# Designing an antibody Fv against ribosomal protein L17

The target is 50S ribosomal protein L17 from the Parcubacteria group: MRHRKKRAILDRKSGPRTGLLRSLFRALITYGHITTTTARAKAVRAMAEKALSTASTPTLSHRRILIELTGSPQLVARTIETAKKYEHRNSGYIRIYRRMHRKGDGAQTVTVTLLHN

The starting Fv, numbered sequentially along each chain: VH: EVQLQESGPSLVKPSQTLSLTCSVTGDSDSDDFWSWIRKFPGNKLEYMGYILDKETFYYHPSLKSRISITRDTSKNQYYLQLNSVTTEDTATYYCARPPLDYWGQGTSVTVSS VL: DIVLTQSPATLSVTPGDSVSLSCRASQSVGDYLHWYQQKSHESPRLLIKYASELVSGIPSRFSGSGSGTDFTLSINSVETEDFGMYFCQQSRSPPITFGGGTKLEIK

Predicted starting complex, target first:
Amino acid sequence: MRHRKKRAILDRKSGPRTGLLRSLFRALITYGHITTTTARAKAVRAMAEKALSTASTPTLSHRRILIELTGSPQLVARTIETAKKYEHRNSGYIRIYRRMHRKGDGAQTVTVTLLHN
Amino acid sequence: EVQLQESGPSLVKPSQTLSLTCSVTGDSDSDDFWSWIRKFPGNKLEYMGYILDKETFYYHPSLKSRISITRDTSKNQYYLQLNSVTTEDTATYYCARPPLDYWGQGTSVTVSS
Amino acid sequence: DIVLTQSPATLSVTPGDSVSLSCRASQSVGDYLHWYQQKSHESPRLLIKYASELVSGIPSRFSGSGSGTDFTLSINSVETEDFGMYFCQQSRSPPITFGGGTKLEIK
């Protein structure tokens, strides 16, 4: 079956990694923190820093950028509200805390947290 | 629309393992986070943890040594295991989707001899 | 752990009254404070997210206010279907925690 043929005519679907990053970002914005592997934490921090920096100046063009980045207009609205908490800041929204060992899984894990102020 | 349904035993003996299943219908998004919450007698709620996948999950610190949350994306199900239960684990157990806007109906579990 | 203290524990009212339920956090949660209703034999239902954002499908007589440590859920003109338990929940810092609840009951 030619899945790419149908999507190539309309819109191109995001890759699996993009969908994962969007879910991690949604959770980070929704809960203010997530616990994941170091590699995923760094990736979602990069996405979140870009998203929150863009959201600090919520022009129509920036809203379009955020929709493309996040894949969700509802998440864009929350991202803009979250960015309002960071007066005079264009970066440094995210902190990664050193991992605590996980029981039996062996993977290096960290907690990614939105900073206040 | 998303619908969540918990299933499992209603009675478990102390020191045994509690095993519950959450079955999801109406939503096939494999990138969602899934949570377990329990409500104790006396209306106290405890957030037990969440899972996205094997690399991204969270357990409440007080349960960390006893809890396991896993999923089977092919069956659209996720699972709770709680080892070495005591009568203090008697509660109604819920599965839910972040931001906790969809909850299952809950399943009541009693731990007693 | 962030402790959420709800008051009063029980609130007895007549349909038509307007009421306010309090939730106080032991440390700032910003606006990461959410409100749930749970009626007898039902699952919790999200009413308000992020302190003041009314969830789609929830009646407009519900509203939320506050930030930081002090939060209020208000019900303007209580209806008979509103009686039940109300819980606040913070998502700012792990572990995620709930308040002890306020029971809204008919006088």
């Amino acid at each position: 079956m030619r899945h790419r043929k149908k999507r190539a005519i309309l819109d191109r679907k995001s890759g699996p990694r993009t969908g994962l990053l969007r879910s991690l970002f949604r959770a980070l914005i929704t809960y203010g923190h997530i616990t994941t592997t170091t590699a995923r934490a760094k990736a979602v921090r990069a996405m979140a820093e870009k998203a929150l920096s863009t959201a600090s100046t919520p022009t129509l063009s920036h809203r379009r950028i955020l929709i493309e980045l996040t894949g969700s207009p509802q998440l864009v609205a929350r991202t803009i509200e979250t960015a309002k908490k960071y007066e005079h800041r264009n970066s440094g929204y995210i902190r990664i805390y050193r991992r605590m060992h996980r029981k039996g899984d062996g993977a290096q894990t960290v907690t990614v947290t939105l900073l206040h102020n | 629309e998303v619908q969540l349904q918990e299933s499992g035993p209603s009675l478990v003996k102390p020191s045994q393992t509690l095993s519950l299943t959450c079955s999801v219908t109406g939503d096939s998004d494999s990138d969602d986070f899934w949570s377990w919450i329990r409500k104790f007698p006396g209306n106290k709620l405890e957030y037990m943890g969440y899972i996205l996948d094997k690399e991204t999950f969270y357990y409440h610190p007080s349960l960390k040594s006893r809890i396991s949350i896993t999923r089977d994306t092919s069956k659209n199900q996720y699972y709770l295991q709680l080892n070495s239960v005591t009568t203090e684990d008697t509660a109604t157990y819920y599965c839910a989707r972040p931001p906790l806007d969809y909850w299952g109906q809950g399943t009541s579990v009693t731990v007693s001899s | 752990d962030i402790v959420l203290t709800q008051s009063p524990a029980t609130l007895s009212v007549t349909p038509g009254d307007s009421v306010s339920l309090s939730c106080r956090a032991s440390q700032s949660v910003g606006d990461y404070l959410h409100w749930y209703q749970q009626k007898s034999h039902e699952s919790p239902r999200l009413l308000i997210k992020y302190a003041s954002e009314l969830v789609s499908g929830i009646p407009s007589r519900f509203s939320g206010s506050g930030s930081g440590t002090d939060f209020t859920l208000s019900i303007n003109s209580v209806e008979t279907e509103d009686f039940g338990m109300y819980f606040c929940q913070q998502s700012r810092s792990p572990p995620i925690t709930f308040g002890g609840g306020t029971k809204l009951e008919i006088k």

Nothing here comes from an experiment: all structures and effects on binding are computed predictions.

## The VL loops and CDR-H1

What happens when VL tyrosine 32 goes to alanine, tyrosine 50 to asparagine and arginine 92 to histidine? The tyrosines hydrogen-bond to the target backbone at Ile29 and Thr30, the arginine to target Leu114 and His116.

Predicted affinity falls sharply, and no reliable pose emerges. Those hydrogen bonds may help position VL. The starting design remains the reference, the best so far and the basis of the next variant.

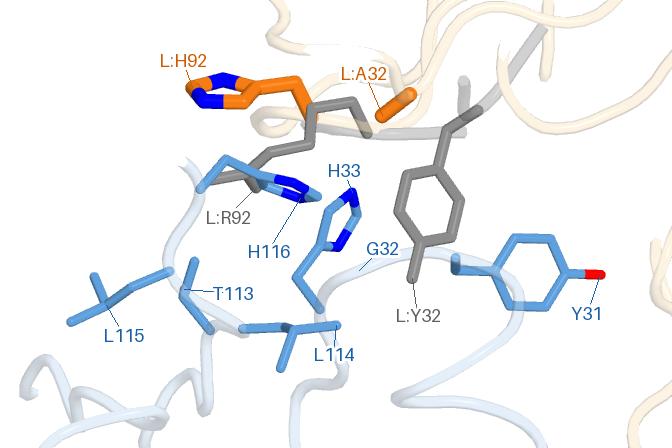
VL arginine 92 to histidine and tyrosine 32 to alanine, with old side chains gray, new ones orange and target residues, including Tyr31 and His116, blue. Only one of the repeated predictions is pictured each time, with dashes for its possible hydrogen bonds; the text counts only contacts that most of the models share.

How do VH aspartate 31 to leucine, tyrosine 58 to leucine and proline 98 to glutamine fare? The originals respectively hydrogen-bond to target Ser23, graze Thr35 and rest against Tyr31.

The variant ranks better and becomes the reference. VH Leu31 keeps the backbone bond and adds contact with target Gly19 and Leu20, VH Leu58 settles against target Thr35, and VH Gln98 and Pro99 both meet target Tyr31. Added packing probably helps, though no single mutation can take the credit.

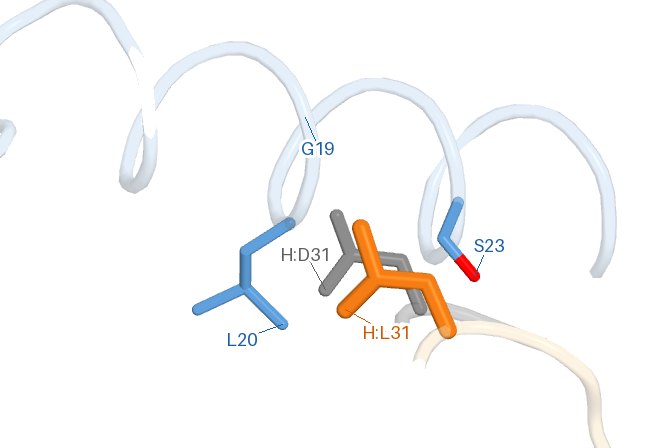
VH aspartate 31 to leucine, beside target Gly19, Leu20 and Ser23.

What about VH phenylalanine 33 to serine, with VL aspartate 31 to glutamate and arginine 92 to threonine? On the target, the phenylalanine touches Ala27, the aspartate pairs with Arg78 and Lys85, and the arginine bonds to Thr113, Leu114 and His116.

This is computed to be strongly unfavorable. The serine only brushes target Tyr31, the glutamate keeps just Lys85, and the threonine just His116. The thinner polar network is a plausible cause.

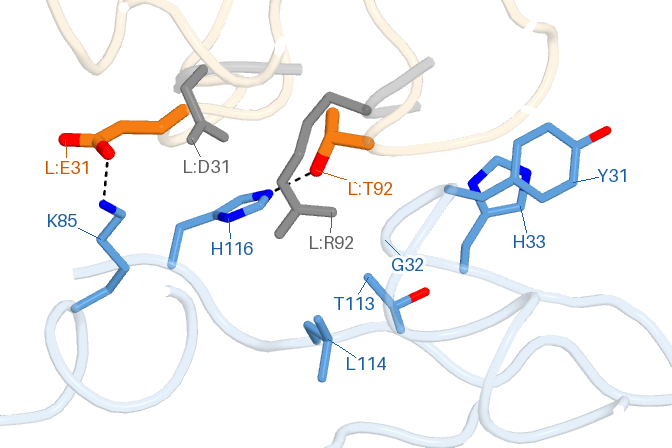
VL arginine 92 to threonine and aspartate 31 to glutamate, near target His116 and Lys85.

VH Lys54 bonds through its backbone to target Arg102, while VL Ser93 grazes target His33. What follows from changing lysine 54 to alanine and serine 93 to tyrosine?

Predicted affinity rises, and both mutations join the reference. The alanine makes no lasting contact, but the tyrosine lies against target His116 and hydrogen-bonds to it. Either that contact or removing a positive charge near a target arginine could explain the gain.

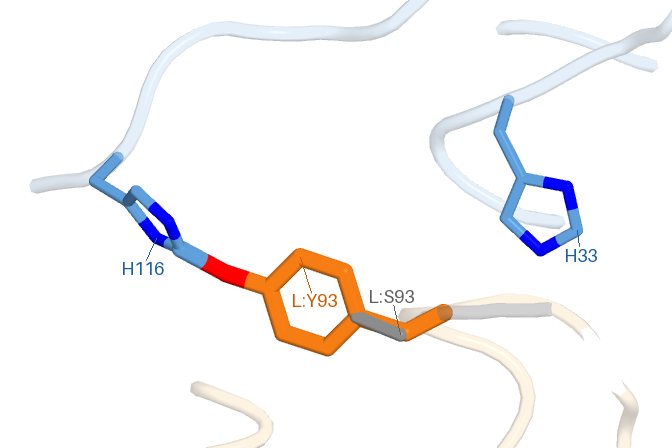
VL serine 93 to tyrosine, with target His33 and His116.

What if VL takes tyrosine 32 to serine, serine 91 to tyrosine and arginine 92 to methionine? The first two cover target Ile29 through His33, and the arginine bonds to target Thr113 and Leu114.

The variant ranks far worse. The new tyrosine meets target Thr30 and Tyr31, and the methionine target His116, but the serine loses steady contact. Packing apparently fails to replace the lost hydrogen bonds.

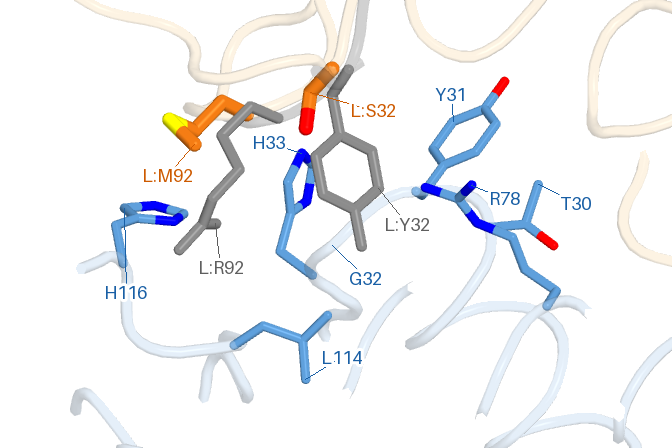
VL arginine 92 to methionine and tyrosine 32 to serine, near target Tyr31, Leu114 and His116.

## CDR-H2 with CDR-L2 and CDR-L3

How does the design respond to VH tyrosine 50 to proline, plus VL tyrosine 50 to valine and tyrosine 93 to leucine? These tyrosines hydrogen-bond to target Thr35, Thr30 and His116, respectively.

The mutations are predicted to weaken binding greatly, and the pose becomes uncertain. None of the new side chains can hydrogen-bond, and proline may also distort the VH backbone.

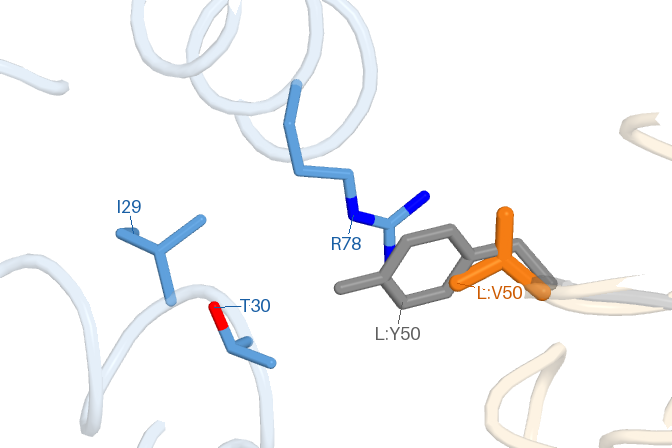
VL tyrosine 50 to valine, overlaid on the reference pose near target Ile29, Thr30 and Arg78.

VH Asp53 forms a salt bridge with target Arg40, and VL Tyr93 contacts target His116. What comes of aspartate 53 to alanine with tyrosine 93 to arginine?

Predicted affinity falls steeply, with no dependable pose to inspect. Removing an acid while adding a base probably suits this positively charged target poorly.

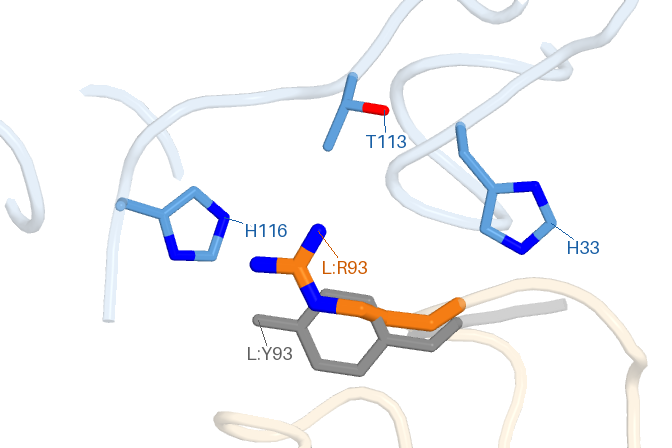
VL tyrosine 93 to arginine, with target His33, Thr113 and His116.

And VH aspartate 53 to histidine, with VL tyrosine 50 to leucine and arginine 92 to tyrosine? On the target, the aspartate engages Arg40, the tyrosine Thr30 and Arg78, and the arginine Thr113 and Leu114.

This combination ranks far worse. The histidine hydrogen-bonds to target Arg40, the leucine keeps only target Arg78, and the new tyrosine contacts target His33, Thr113 and His116. Losing the salt bridge and the bonds to the backbone of target Thr30 and Leu114 likely outweighs the added packing.

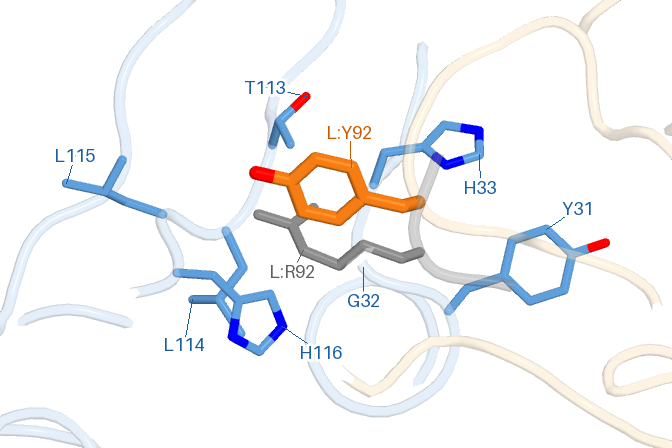
VL arginine 92 to tyrosine, beside target His33, Thr113 and His116.

## The CDR1 loops and their neighbors

VH Phe33 rests on target Ala27, whereas VL Gly30 has no regular partner. What do phenylalanine 33 to isoleucine and glycine 30 to serine do?

The pair is computed to be favorable and is carried into the reference. The serine hydrogen-bonds to target Lys85. The isoleucine only skims target Ala27 and Ile34, but VH Tyr50 and Thr56 now reach that same Ile34. The new bond, a closer VH fit or both may be responsible.

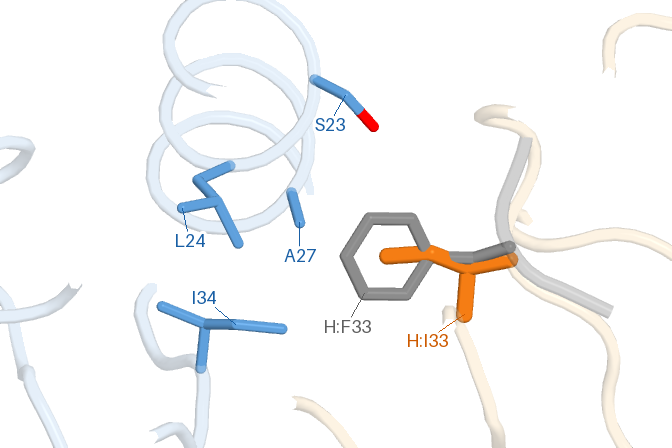
VH phenylalanine 33 to isoleucine, near target Ala27 and Ile34.

What results from VH tyrosine 50 to tryptophan and glutamate 55 to aspartate, with VL arginine 92 to serine? On the target, the tyrosine holds Ile34 and Thr35, the glutamate Thr36, Thr37 and Arg40, and the arginine Leu114 and His116.

A large fall in predicted affinity follows, and the Fv cannot be placed reliably. Tryptophan may crowd the target strand, while the shorter side chains may miss their partners.

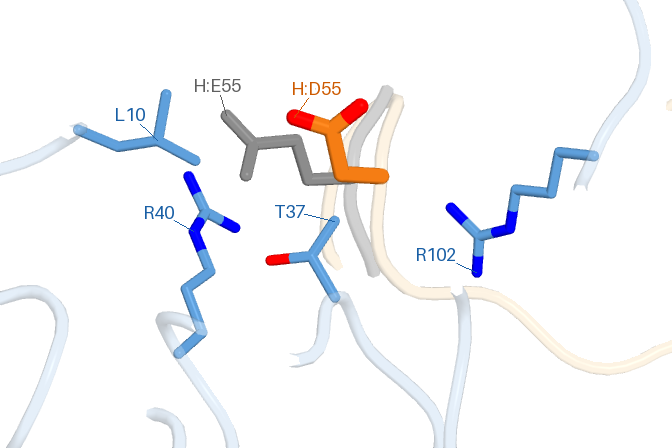
VH glutamate 55 to aspartate, overlaid on the reference pose near target Thr37 and Arg40.

What of two aromatic swaps, VH tyrosine 50 to tryptophan and VL tyrosine 32 to phenylalanine? The first tyrosine bonds to the backbone of target Thr35; the second touches target Tyr31 and Gly32 and now bonds to His116.

They are predicted to weaken binding severely, leaving no trustworthy pose. Both remove a hydroxyl, suggesting that a ring alone is insufficient at one or both sites, although tryptophan's bulk could also matter.

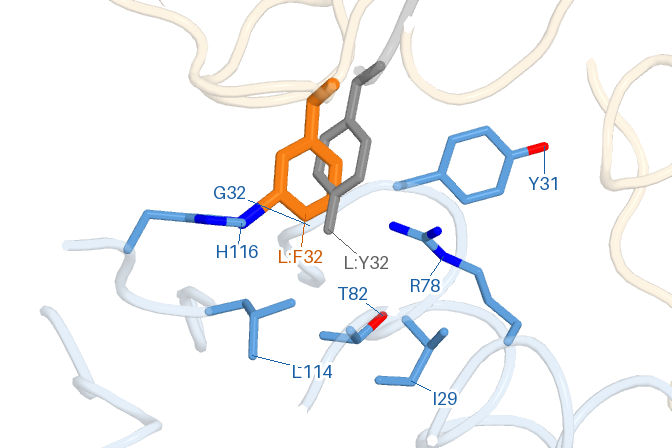
VL tyrosine 32 to phenylalanine, among target Tyr31, Gly32 and His116.

Which way do VH leucine 31 to phenylalanine and VL serine 91 to leucine move the ranking? The original leucine lies against target Gly19 and Leu20, while the serine contacts target Tyr31 and His33.

The variant ranks worse. The phenylalanine adds target Pro16 and the new leucine target Thr30, but VH Glu55, Leu58 and Pro99 each lose an interaction. Extra bulk may shift the Fv at their expense.

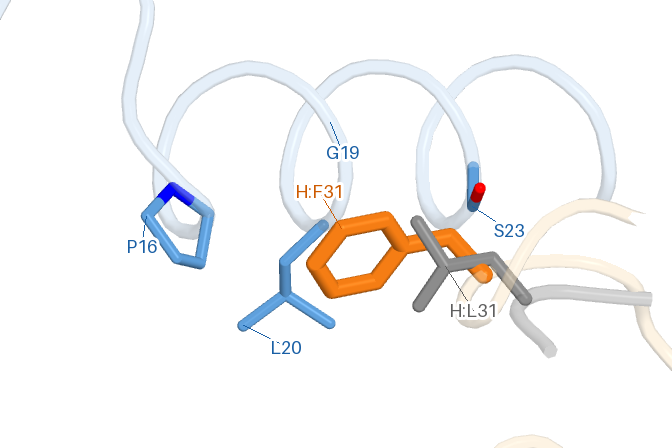
VH leucine 31 to phenylalanine, with target Pro16, Gly19 and Leu20.

## Around the target strand from His33 to Thr37

How about VH leucine 52 to valine with VL tyrosine 93 to phenylalanine? In the reference, the leucine lightly touches target Leu20, Ser23, Leu24 and Arg40, and the tyrosine now only grazes target His33.

Predicted affinity falls sharply. The valine brushes target Ser23, Leu24 and Ala27, and the phenylalanine target His33. These faint contacts do not explain the drop, though VH Tyr50 losing hold of the target strand may contribute.

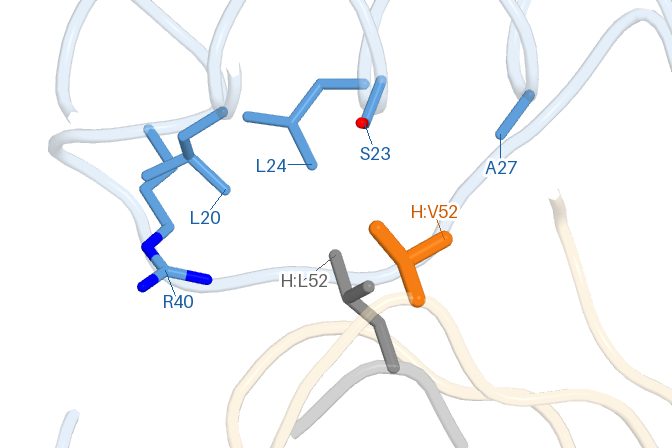
VH leucine 52 to valine, near target Ser23, Leu24 and Ala27.

What is expected from VH tyrosine 50 to glutamine and phenylalanine 57 to lysine, with VL arginine 92 to tyrosine? The VH pair contacts target Ile34, Thr35 and Arg102, and the arginine target Leu114 and His116.

The set is computed to be highly unfavorable. The Fv adopts another pose, with the glutamine bonding to the backbone of target Ile96, the lysine skimming target Arg45 and the new tyrosine lacking a steady partner. The original residues presumably help set the orientation.

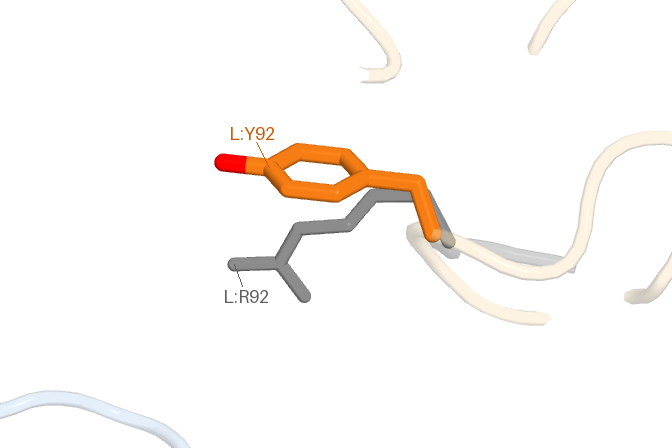
VL arginine 92 to tyrosine, with the reference overlaid on the new pose and no target residue close enough to draw.

VH Thr56 nestles among target Leu24, Ile34 and Thr36 and bonds to Thr36 and Arg40; VL Pro94 leans on target His33. How do threonine 56 to glycine and proline 94 to arginine compare?

They rank far worse, without a convincing pose. Glycine removes a side chain that both packs and bonds, and both mutations may loosen their loops.

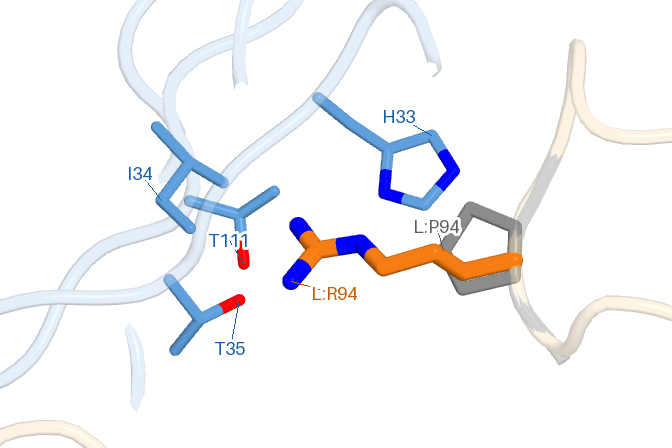
VL proline 94 to arginine, overlaid on the reference pose near target His33 and Thr35.

What happens with VH tyrosine 50 to arginine and VL tyrosine 50 to glutamate? The tyrosines bond to the target backbone at Thr35 and Thr30 and lie against target Ile34 and Arg78.

This is predicted to weaken binding greatly, and no clear pose results. Glutamate could in principle pair with target Arg78, but the two charges together seem a poor substitute for the rings and their hydroxyls.

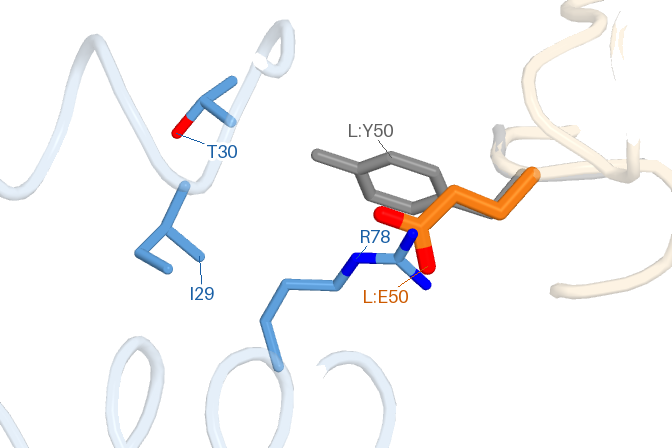
VL tyrosine 50 to glutamate, overlaid on the reference pose near target Thr30 and Arg78.

## The whole interface

The best design ranks far better than the start. It carries the new VH residues Leu31, Ile33, Ala54, Leu58 and Gln98, along with VL Ser30 and Tyr93.

Its sequence: VH: EVQLQESGPSLVKPSQTLSLTCSVTGDSDSLDIWSWIRKFPGNKLEYMGYILDAETFLYHPSLKSRISITRDTSKNQYYLQLNSVTTEDTATYYCARQPLDYWGQGTSVTVSS VL: DIVLTQSPATLSVTPGDSVSLSCRASQSVSDYLHWYQQKSHESPRLLIKYASELVSGIPSRFSGSGSGTDFTLSINSVETEDFGMYFCQQSRYPPITFGGGTKLEIK

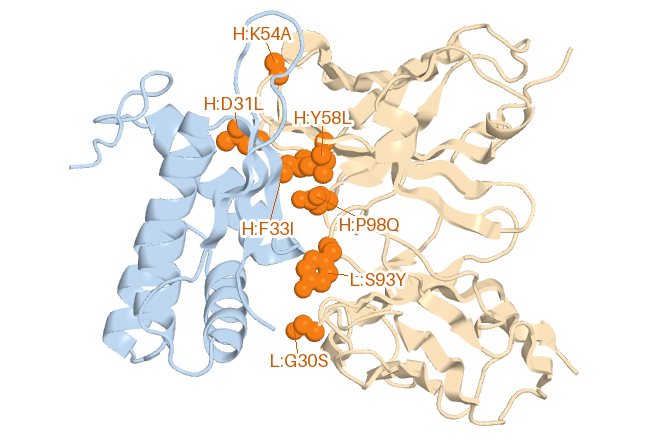
The final complex, with the target pale blue, the binder pale orange and mutated side chains as orange spheres.

The predictions favor acids facing the target's basic residues: VH Asp32 at Arg26, VH Asp53 and Glu55 at Arg40, and VL Asp31 at Arg78 and Lys85. They also favor side chains that both pack and hydrogen-bond, namely VH Tyr50 and Thr56 along the target strand, VL Tyr32 and Tyr50 around target Thr30 and Tyr31, and VL Arg92 at target Leu114 and His116. Around these, the better-ranked designs have aliphatic residues at VH 31, 33 and 58 and hydroxyls at VL 30 and 93.

The predictions argue against removing those acids, replacing the tyrosines or VL Arg92, or enlarging VH 31 and VL 91 together. Because every variant combines mutations, each preference at a single position remains an inference.